Client: What is the target, and where does the binder sit on it?

Consultant: It is an NlpC/P60 domain-containing protein from Sphingomonadaceae, possibly just one domain of it. The site spans several strands and the loops and helices beside them. No binder here has been made or tested, so structures and outcomes alike are computed.

Client: The target sequence is: MTRGERVAAAAMGVVGAPFRLHGRDPASGLDCVGVVALALRAGGHEGPVPGGYALRCGSATAYRKCWGGLAAADGALPGDVLLCRVGPGQLHLGVRTALGLVHADAGLRRVVERPGALPWPLVAAWRLGDS

My starting nanobody is: QVKLEESGGGLVQAGGSLRLSCAASGSTSRIVLMGWFRQAPGKEREFVADINVAIGNTYYADSVKGRFTIYRDNYKNTVYLQMNSLKPEDTAVYYCNALIGGTLERYWGQGTQVTVSS

Numbering runs sequentially along each chain, with no antibody scheme. How do they meet?

Consultant: In the model, the binder's CDR2 lies against target Arg85, Pro88 and Val123, and its CDR1 against Leu91 and Val123. CDR3 reaches target Ala54, Tyr63 and Leu93, while the framework meets Cys57, Gly58, Pro88 and Gly89. Each mutant is compared with the template, meaning the best design so far.

Client: The first mutant has R30K and G101E. Binder Arg30, in CDR1, has no steady contact, and Gly101, in CDR3, grazes target Trp126. Are these edits likely to hurt the interaction?

Consultant: Yes, they are predicted to hurt it, and no reliable pose emerges. Lysine keeps the positive charge, whereas glutamate adds bulk and charge beside an aromatic ring and restricts a flexible loop. That may be the cost, but the edits are not separated.

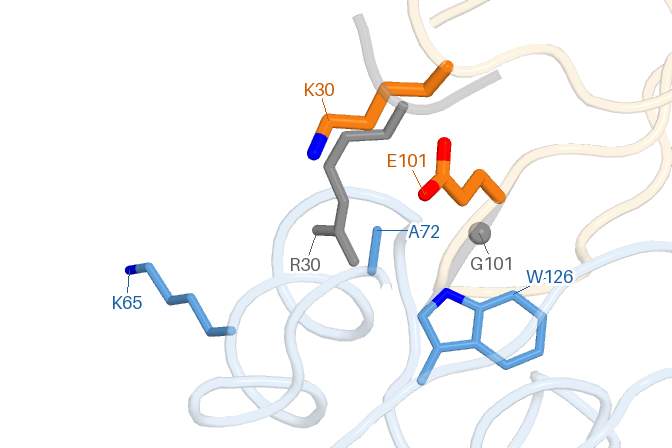
G101E and R30K with target Lys65, Ala72 and Trp126, with old side chains gray, new ones orange and target residues blue. The close-ups each come from a single predicted structure, whose polar contacts are dashed; the discussion ignores those that don't recur across predictions.

Client: Take D50E, E105G and R106Y. Asp50, in CDR2, forms a salt bridge with target Arg85. In CDR3, Glu105 rests on target Tyr63, and Arg106 lies against Ala54, hydrogen bonding to its backbone. Does this mutant bind less well than the template?

Consultant: Yes, less well by prediction, with no dependable placement. Glutamate's extra length could misalign the salt bridge, and the other edits remove side chains that make contacts. Any of them could matter.

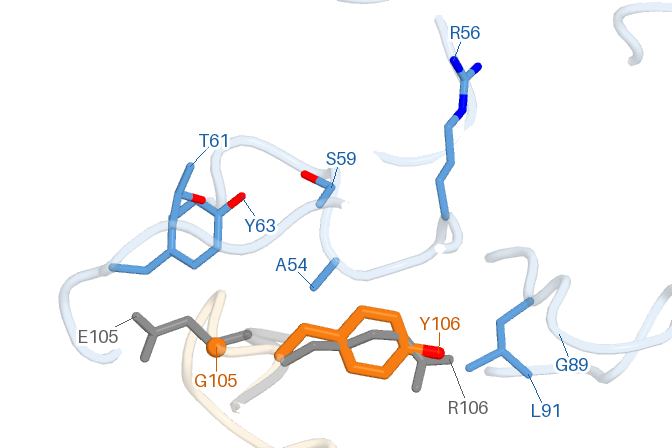
R106Y and E105G, overlaid on the template's pose, with target Ala54, Arg56 and Tyr63.

Client: Leu33, in CDR1, sits against target Leu91 and Val123. Does L33A favour binding or disfavour it?

Consultant: It is predicted to disfavour it, and the pose becomes uncertain. Since this edit stands alone, it suggests that alanine is too small to fill the hydrophobic space leucine occupies.

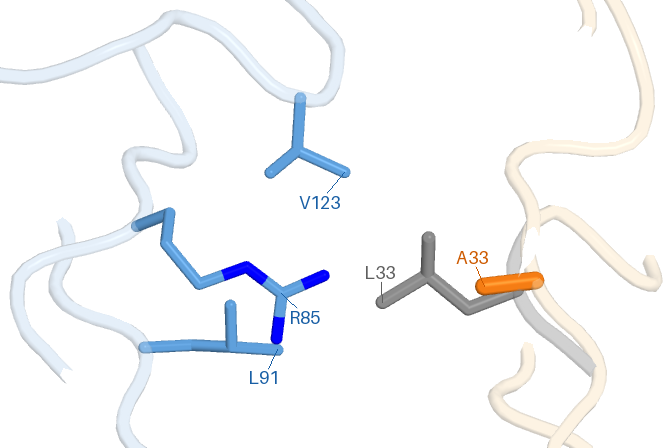
L33A, overlaid on the template's pose, with target Arg85, Leu91 and Val123.

Client: Suppose L33A comes with L104F. Leu104, in CDR3, contacts target Leu93. Does the pair improve complementarity?

Consultant: No, modelled binding worsens, again without a trustworthy pose. L33A does that by itself, so we learn only that the larger phenylalanine does not rescue it.

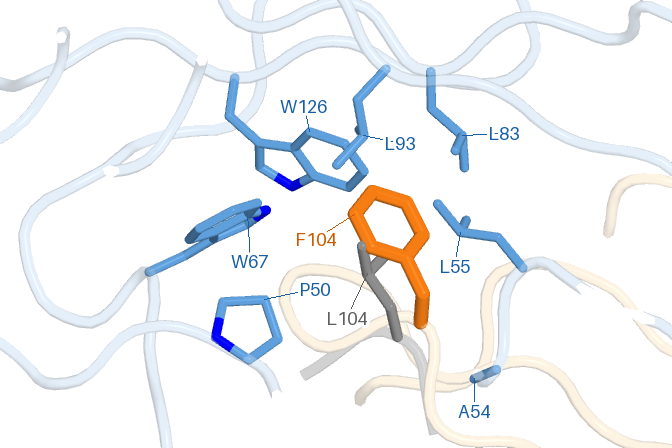
L104F, overlaid on the template's pose, with target Trp67, Leu83 and Leu93.

Client: Another mutant has R30H, D50S and L104P, replacing the free Arg30, the salt bridge to target Arg85 and the leucine against target Leu93. Is my colleague right that it binds more poorly?

Consultant: The prediction agrees with your colleague, and gives no settled arrangement. Serine cannot supply the negative charge, and proline constrains CDR3 while shortening its hydrophobic reach. Both are plausible causes.

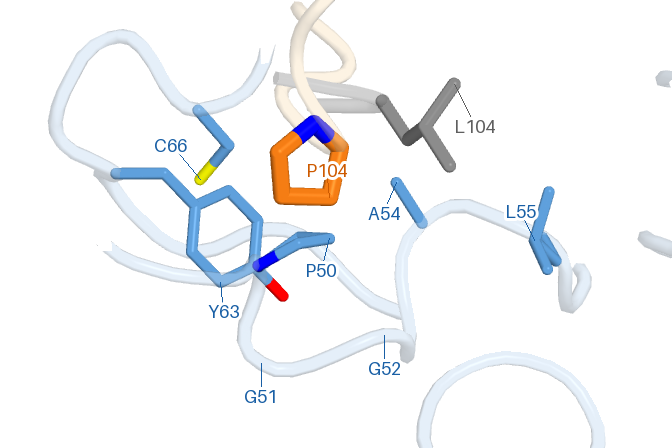
L104P, overlaid on the template's pose, with target Pro50, Gly51 and Ala54.

Client: What about D50W, L99F and L104T? Asp50 and Leu104 have those same partners, and Leu99, in CDR3, brushes target Ala54, Leu83 and Leu91. Would these edits harm the interaction?

Consultant: Yes, they likely would, and the model cannot place this mutant with confidence. It loses the charge pair, adds two bulky rings and makes position 104 more polar, so no single edit can be blamed.

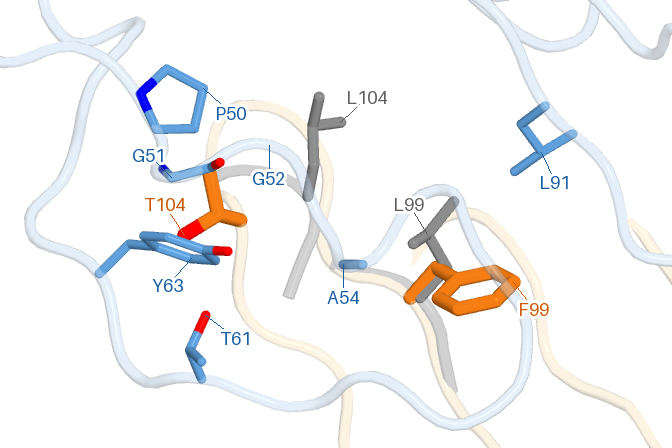
L104T and L99F, overlaid on the template's pose, with target Pro50, Ala54 and Leu91.

Client: Consider L99R, G102Y and L104M, all in CDR3. Besides the two leucines just described, this replaces Gly102, which skims target Cys66, Trp67 and Trp126. Is binding weaker than the template's?

Consultant: Yes, it is expected to be weaker, with no convincing pose. Arginine brings charge close to target leucines, and tyrosine may be too large for its space, though neither idea is checked separately.

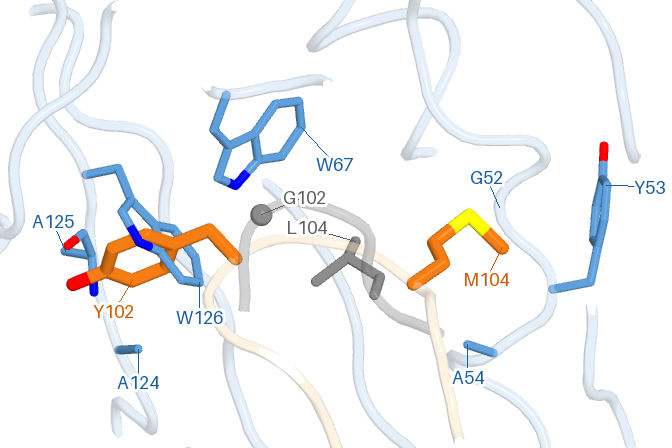
L104M and G102Y, overlaid on the template's pose, with target Ala54, Trp67 and Trp126.

Client: Now R30E with N52I. Arg30 has no lasting partner, and Asn52, in CDR2, hydrogen bonds to the backbone of target Val123. Do they favour binding or disfavour it?

Consultant: They favour it in the prediction, and this mutant becomes the template. Glu30 also has no steady contact, while Ile52 nestles against target Arg85, Pro121 and Val123. The pose shifts: binder Val32 gains target Val123 and Ala124, and binder Asn57 gains a backbone hydrogen bond with Arg85. Binder Leu33 loses Val123, and Glu105 loses Tyr63. A branched hydrophobic side chain plausibly suits the valine, the proline and the arginine's carbon stem, although N52I is not isolated.

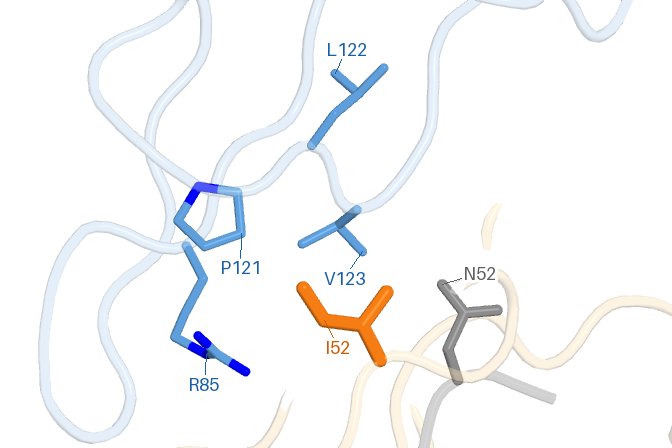
N52I with target Arg85, Pro121, Leu122 and Val123.

Client: On this template, Tyr59 in CDR2 lies across target Arg85, Gly87 and Pro88. Does Y59W improve complementarity?

Consultant: No, predicted binding worsens, so the tyrosine stays. Tryptophan touches the same residues, and the contacts do not explain the loss. Tyrosine's size may simply fit this loop better.

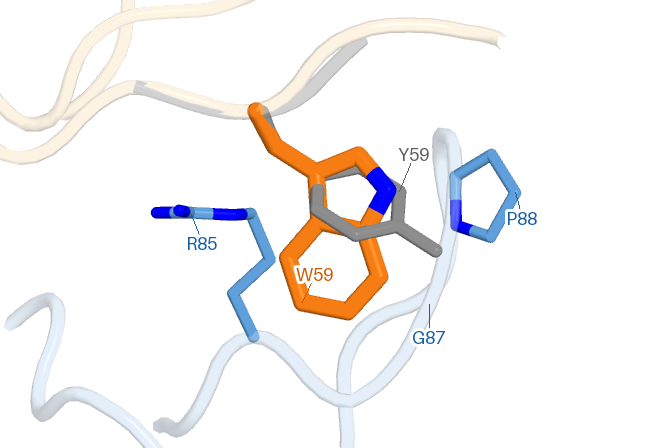
Y59W with target Arg85, Gly87 and Pro88.

Client: Leu33 now contacts target Leu91, and Leu104 contacts target Pro50, Trp67 and Trp126. My colleague expects L33G with L104F to bind more poorly. Is that so?

Consultant: Yes, far more poorly by prediction, with no reliable pose. Glycine removes the side chain altogether, which fits the earlier result with alanine. Phenylalanine might add crowding, but its share is unknown.

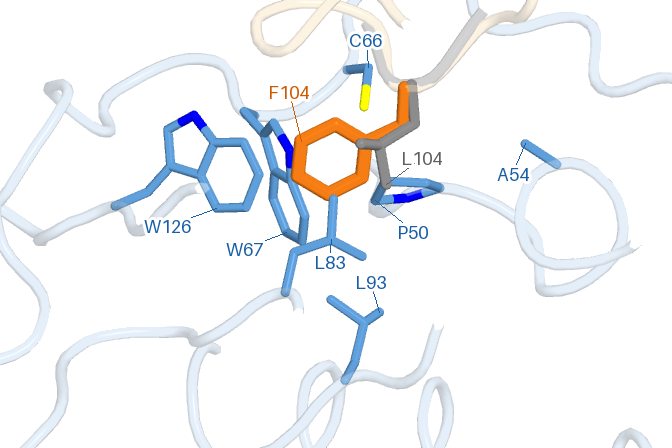
L104F, overlaid on the template's pose, with target Pro50, Trp67 and Trp126.

Client: Is L33F alone, replacing that leucine beside target Leu91, likely to hurt the interaction?

Consultant: Yes, the predicted damage is large, and the binder has no well-defined position. With both smaller and larger residues faring badly, position 33 seems to need leucine's particular size and shape. Being hydrophobic is apparently not enough.

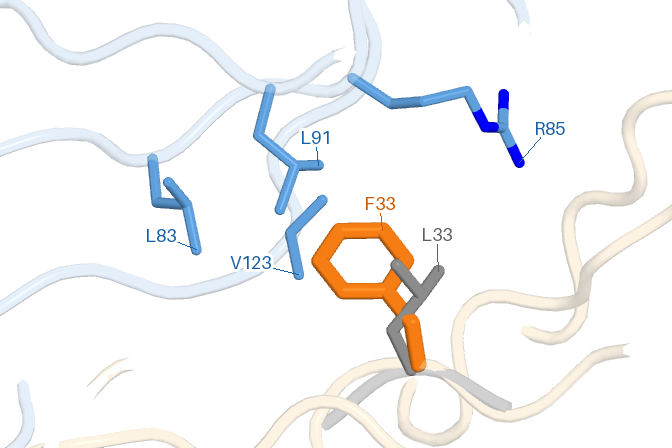
L33F, overlaid on the template's pose, with target Leu83, Leu91 and Val123.

Client: Y59P replaces the ring lying over target Arg85, Gly87 and Pro88. Does that mutant bind less well than the template?

Consultant: Yes, less well in the model. The binder adopts a different pose, with Pro59 against target Met1 and Ala9, away from the site. Proline lacks the flat aromatic face and may distort the binder's backbone. Together with Y59W, this suggests a close fit for tyrosine.

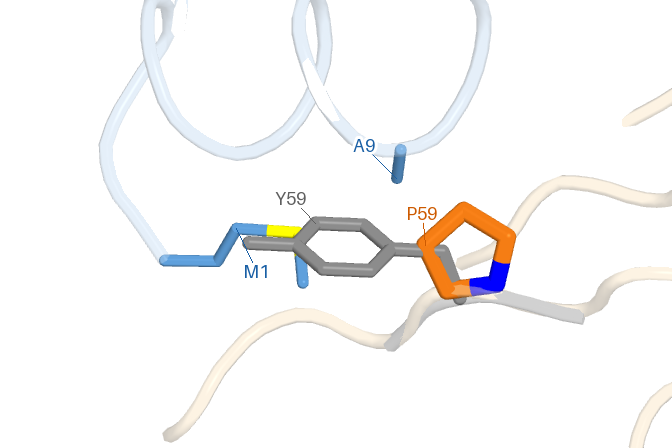
Y59P with target Met1 and Ala9, the old binder superimposed on the new pose.

Client: Try L33W, N57K and L104F. Leu33 meets target Leu91, and Leu104 meets Pro50, Trp67 and Trp126. Asn57, in CDR2, hydrogen bonds with target Arg85 and rests on Pro121. Is the combination favourable or unfavourable?

Consultant: Strongly unfavourable, as computed, and no credible pose appears. Tryptophan is bulkier still than phenylalanine at 33, and lysine puts a positive charge next to Arg85. Either could contribute, as could Phe104.

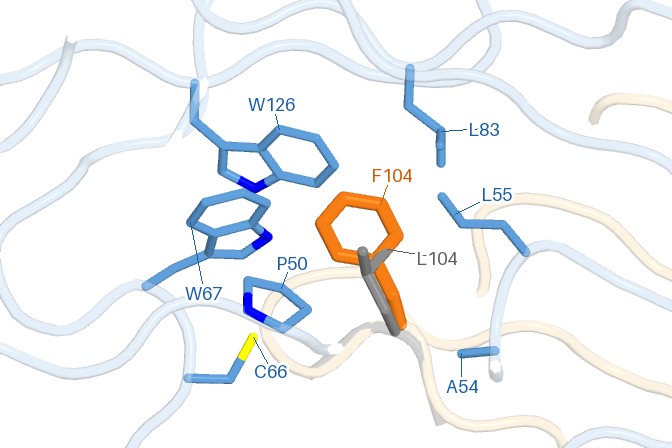
L104F, overlaid on the template's pose, with target Pro50, Trp67 and Trp126.

Client: Then T58D, G102I and R106K. Thr58, in CDR2, just reaches target Arg85. Gly102 grazes target Cys66 and Trp67, and Arg106 has faint contacts with target Ala54, Arg56, Gly89 and Leu91. Does complementarity improve?

Consultant: Yes, predicted binding improves, and all three edits enter the template. Ile102 settles against target Trp67, Leu70 and Trp126, while Asp58 only brushes Arg85 and Lys106 only brushes Gly89. The pose shifts, bringing binder Thr103 onto target Tyr63 and Trp67, and binder Leu104 onto Gly51. Leu104 gives up Trp67, and Leu33 loses its firm contact with Leu91. Isoleucine filling a hydrophobic patch that glycine left bare is the likeliest explanation, though the edits come together.

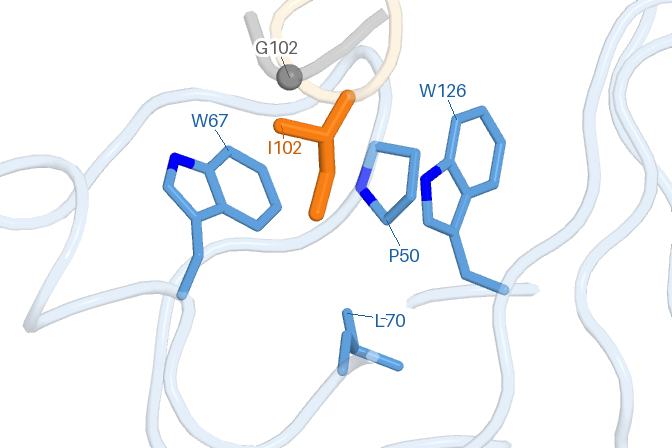
G102I with target Pro50, Trp67, Leu70 and Trp126, the old binder superimposed on the new pose.

Client: Glu30 has no steady target contact, and E30R restores the starting residue. My colleague thinks this mutant binds more poorly than the template. Do you agree?

Consultant: No, it is predicted to bind more strongly, and it becomes the template. Arg30 now lies against target Tyr63, which binder Thr103 releases. Thr103 gains a hydrogen bond from backbone to backbone with target Gly51, and Ile102 gains target Pro50. Arginine's long chain and flat charged tip suit an aromatic ring. It had no steady partner at the start, so the shifted pose probably brings Tyr63 within reach.

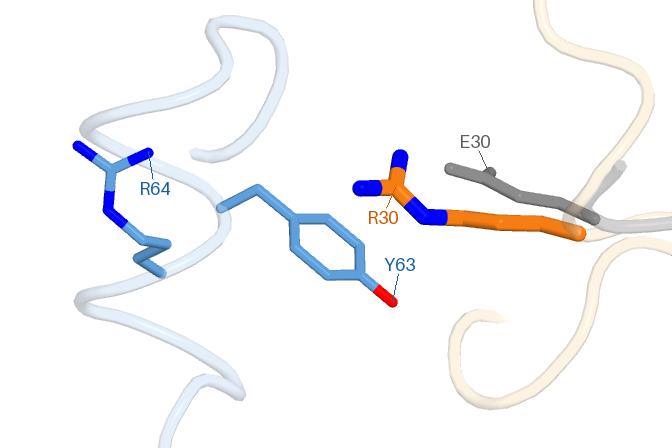
E30R with target Tyr63 and Arg64.

Client: Here Leu33 only grazes target Leu91 and Val123, and Leu104 sits against target Pro50, Gly51 and Leu83. Are L33G and L104F likely to hurt on this template?

Consultant: Yes, the expected loss is large, and the pose is unresolved. Leu33 may support the binder's own loops in a way its light target contacts do not reveal, or phenylalanine may not fit at 104. The pair cannot tell us which.

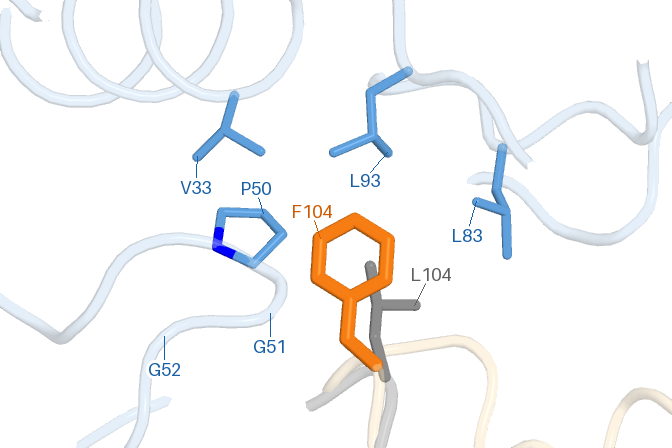
L104F, overlaid on the template's pose, with target Pro50, Gly51 and Leu83.

Client: Take D50L, Y59F and L99R. Asp50 pairs with target Arg85, Tyr59 covers Arg85, Gly87 and Pro88, and Leu99 leans on target Leu91. Does this mutant bind less well?

Consultant: Yes, far less well by prediction, with no dependable placement. It removes the salt bridge and puts a charge against a target leucine, both plausible costs. The loss of tyrosine's hydroxyl cannot be judged separately.

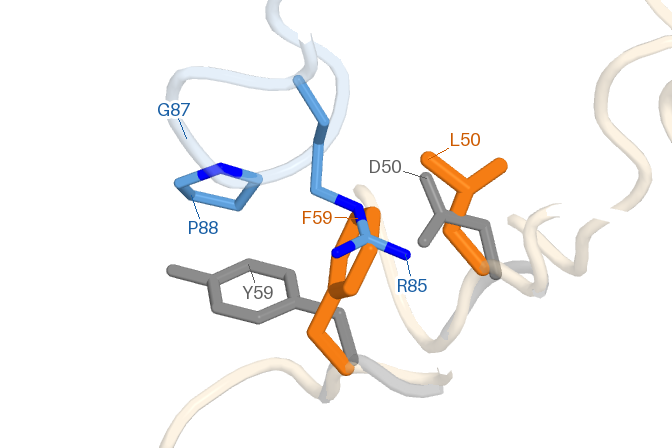
Y59F and D50L, overlaid on the template's pose, with target Arg85, Gly87 and Pro88.

Client: Which design is best overall?

Consultant: The template left by E30R, which differs from the start by N52I, T58D, G102I and R106K. It is predicted to bind far better than the start, with a confidently modelled interface. Its sequence is: QVKLEESGGGLVQAGGSLRLSCAASGSTSRIVLMGWFRQAPGKEREFVADIIVAIGNDYYADSVKGRFTIYRDNYKNTVYLQMNSLKPEDTAVYYCNALIGITLEKYWGQGTQVTVSS

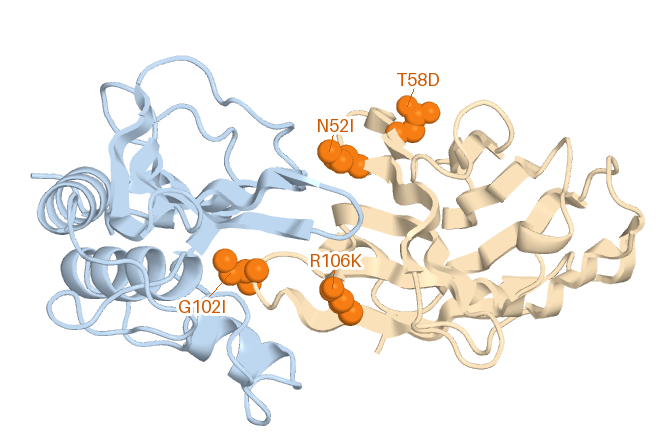
The whole final complex, target pale blue and binder pale orange, with side chains that differ from the start as orange spheres.

Client: What does this target want from a binder?

Consultant: The predictions favour a binder that surrounds target Arg85, with Asp50 supplying negative charge, Asn57 hydrogen bonds, and Ile52 and Tyr59 close packing. Binder Tyr59 and Phe47 cover the loop around target Pro88, while Val32 and Ile52 meet target Val123.

They also favour aliphatic side chains in CDR3: Ile102 against target Pro50, Trp67, Leu70 and Trp126, Leu104 against Pro50, Gly51 and Leu83, and Leu99 against Leu91. Backbone hydrogen bonds tie this loop to target Gly51, and binder Arg30 adds contact with target Tyr63.

The clearest things to avoid are shrinking or enlarging binder Leu33 and replacing Tyr59 with tryptophan or proline. Changes to Asp50, Asn57, Leu99 and Leu104 also accompany weaker predicted binding, but only alongside other edits, so the case for keeping each is less certain.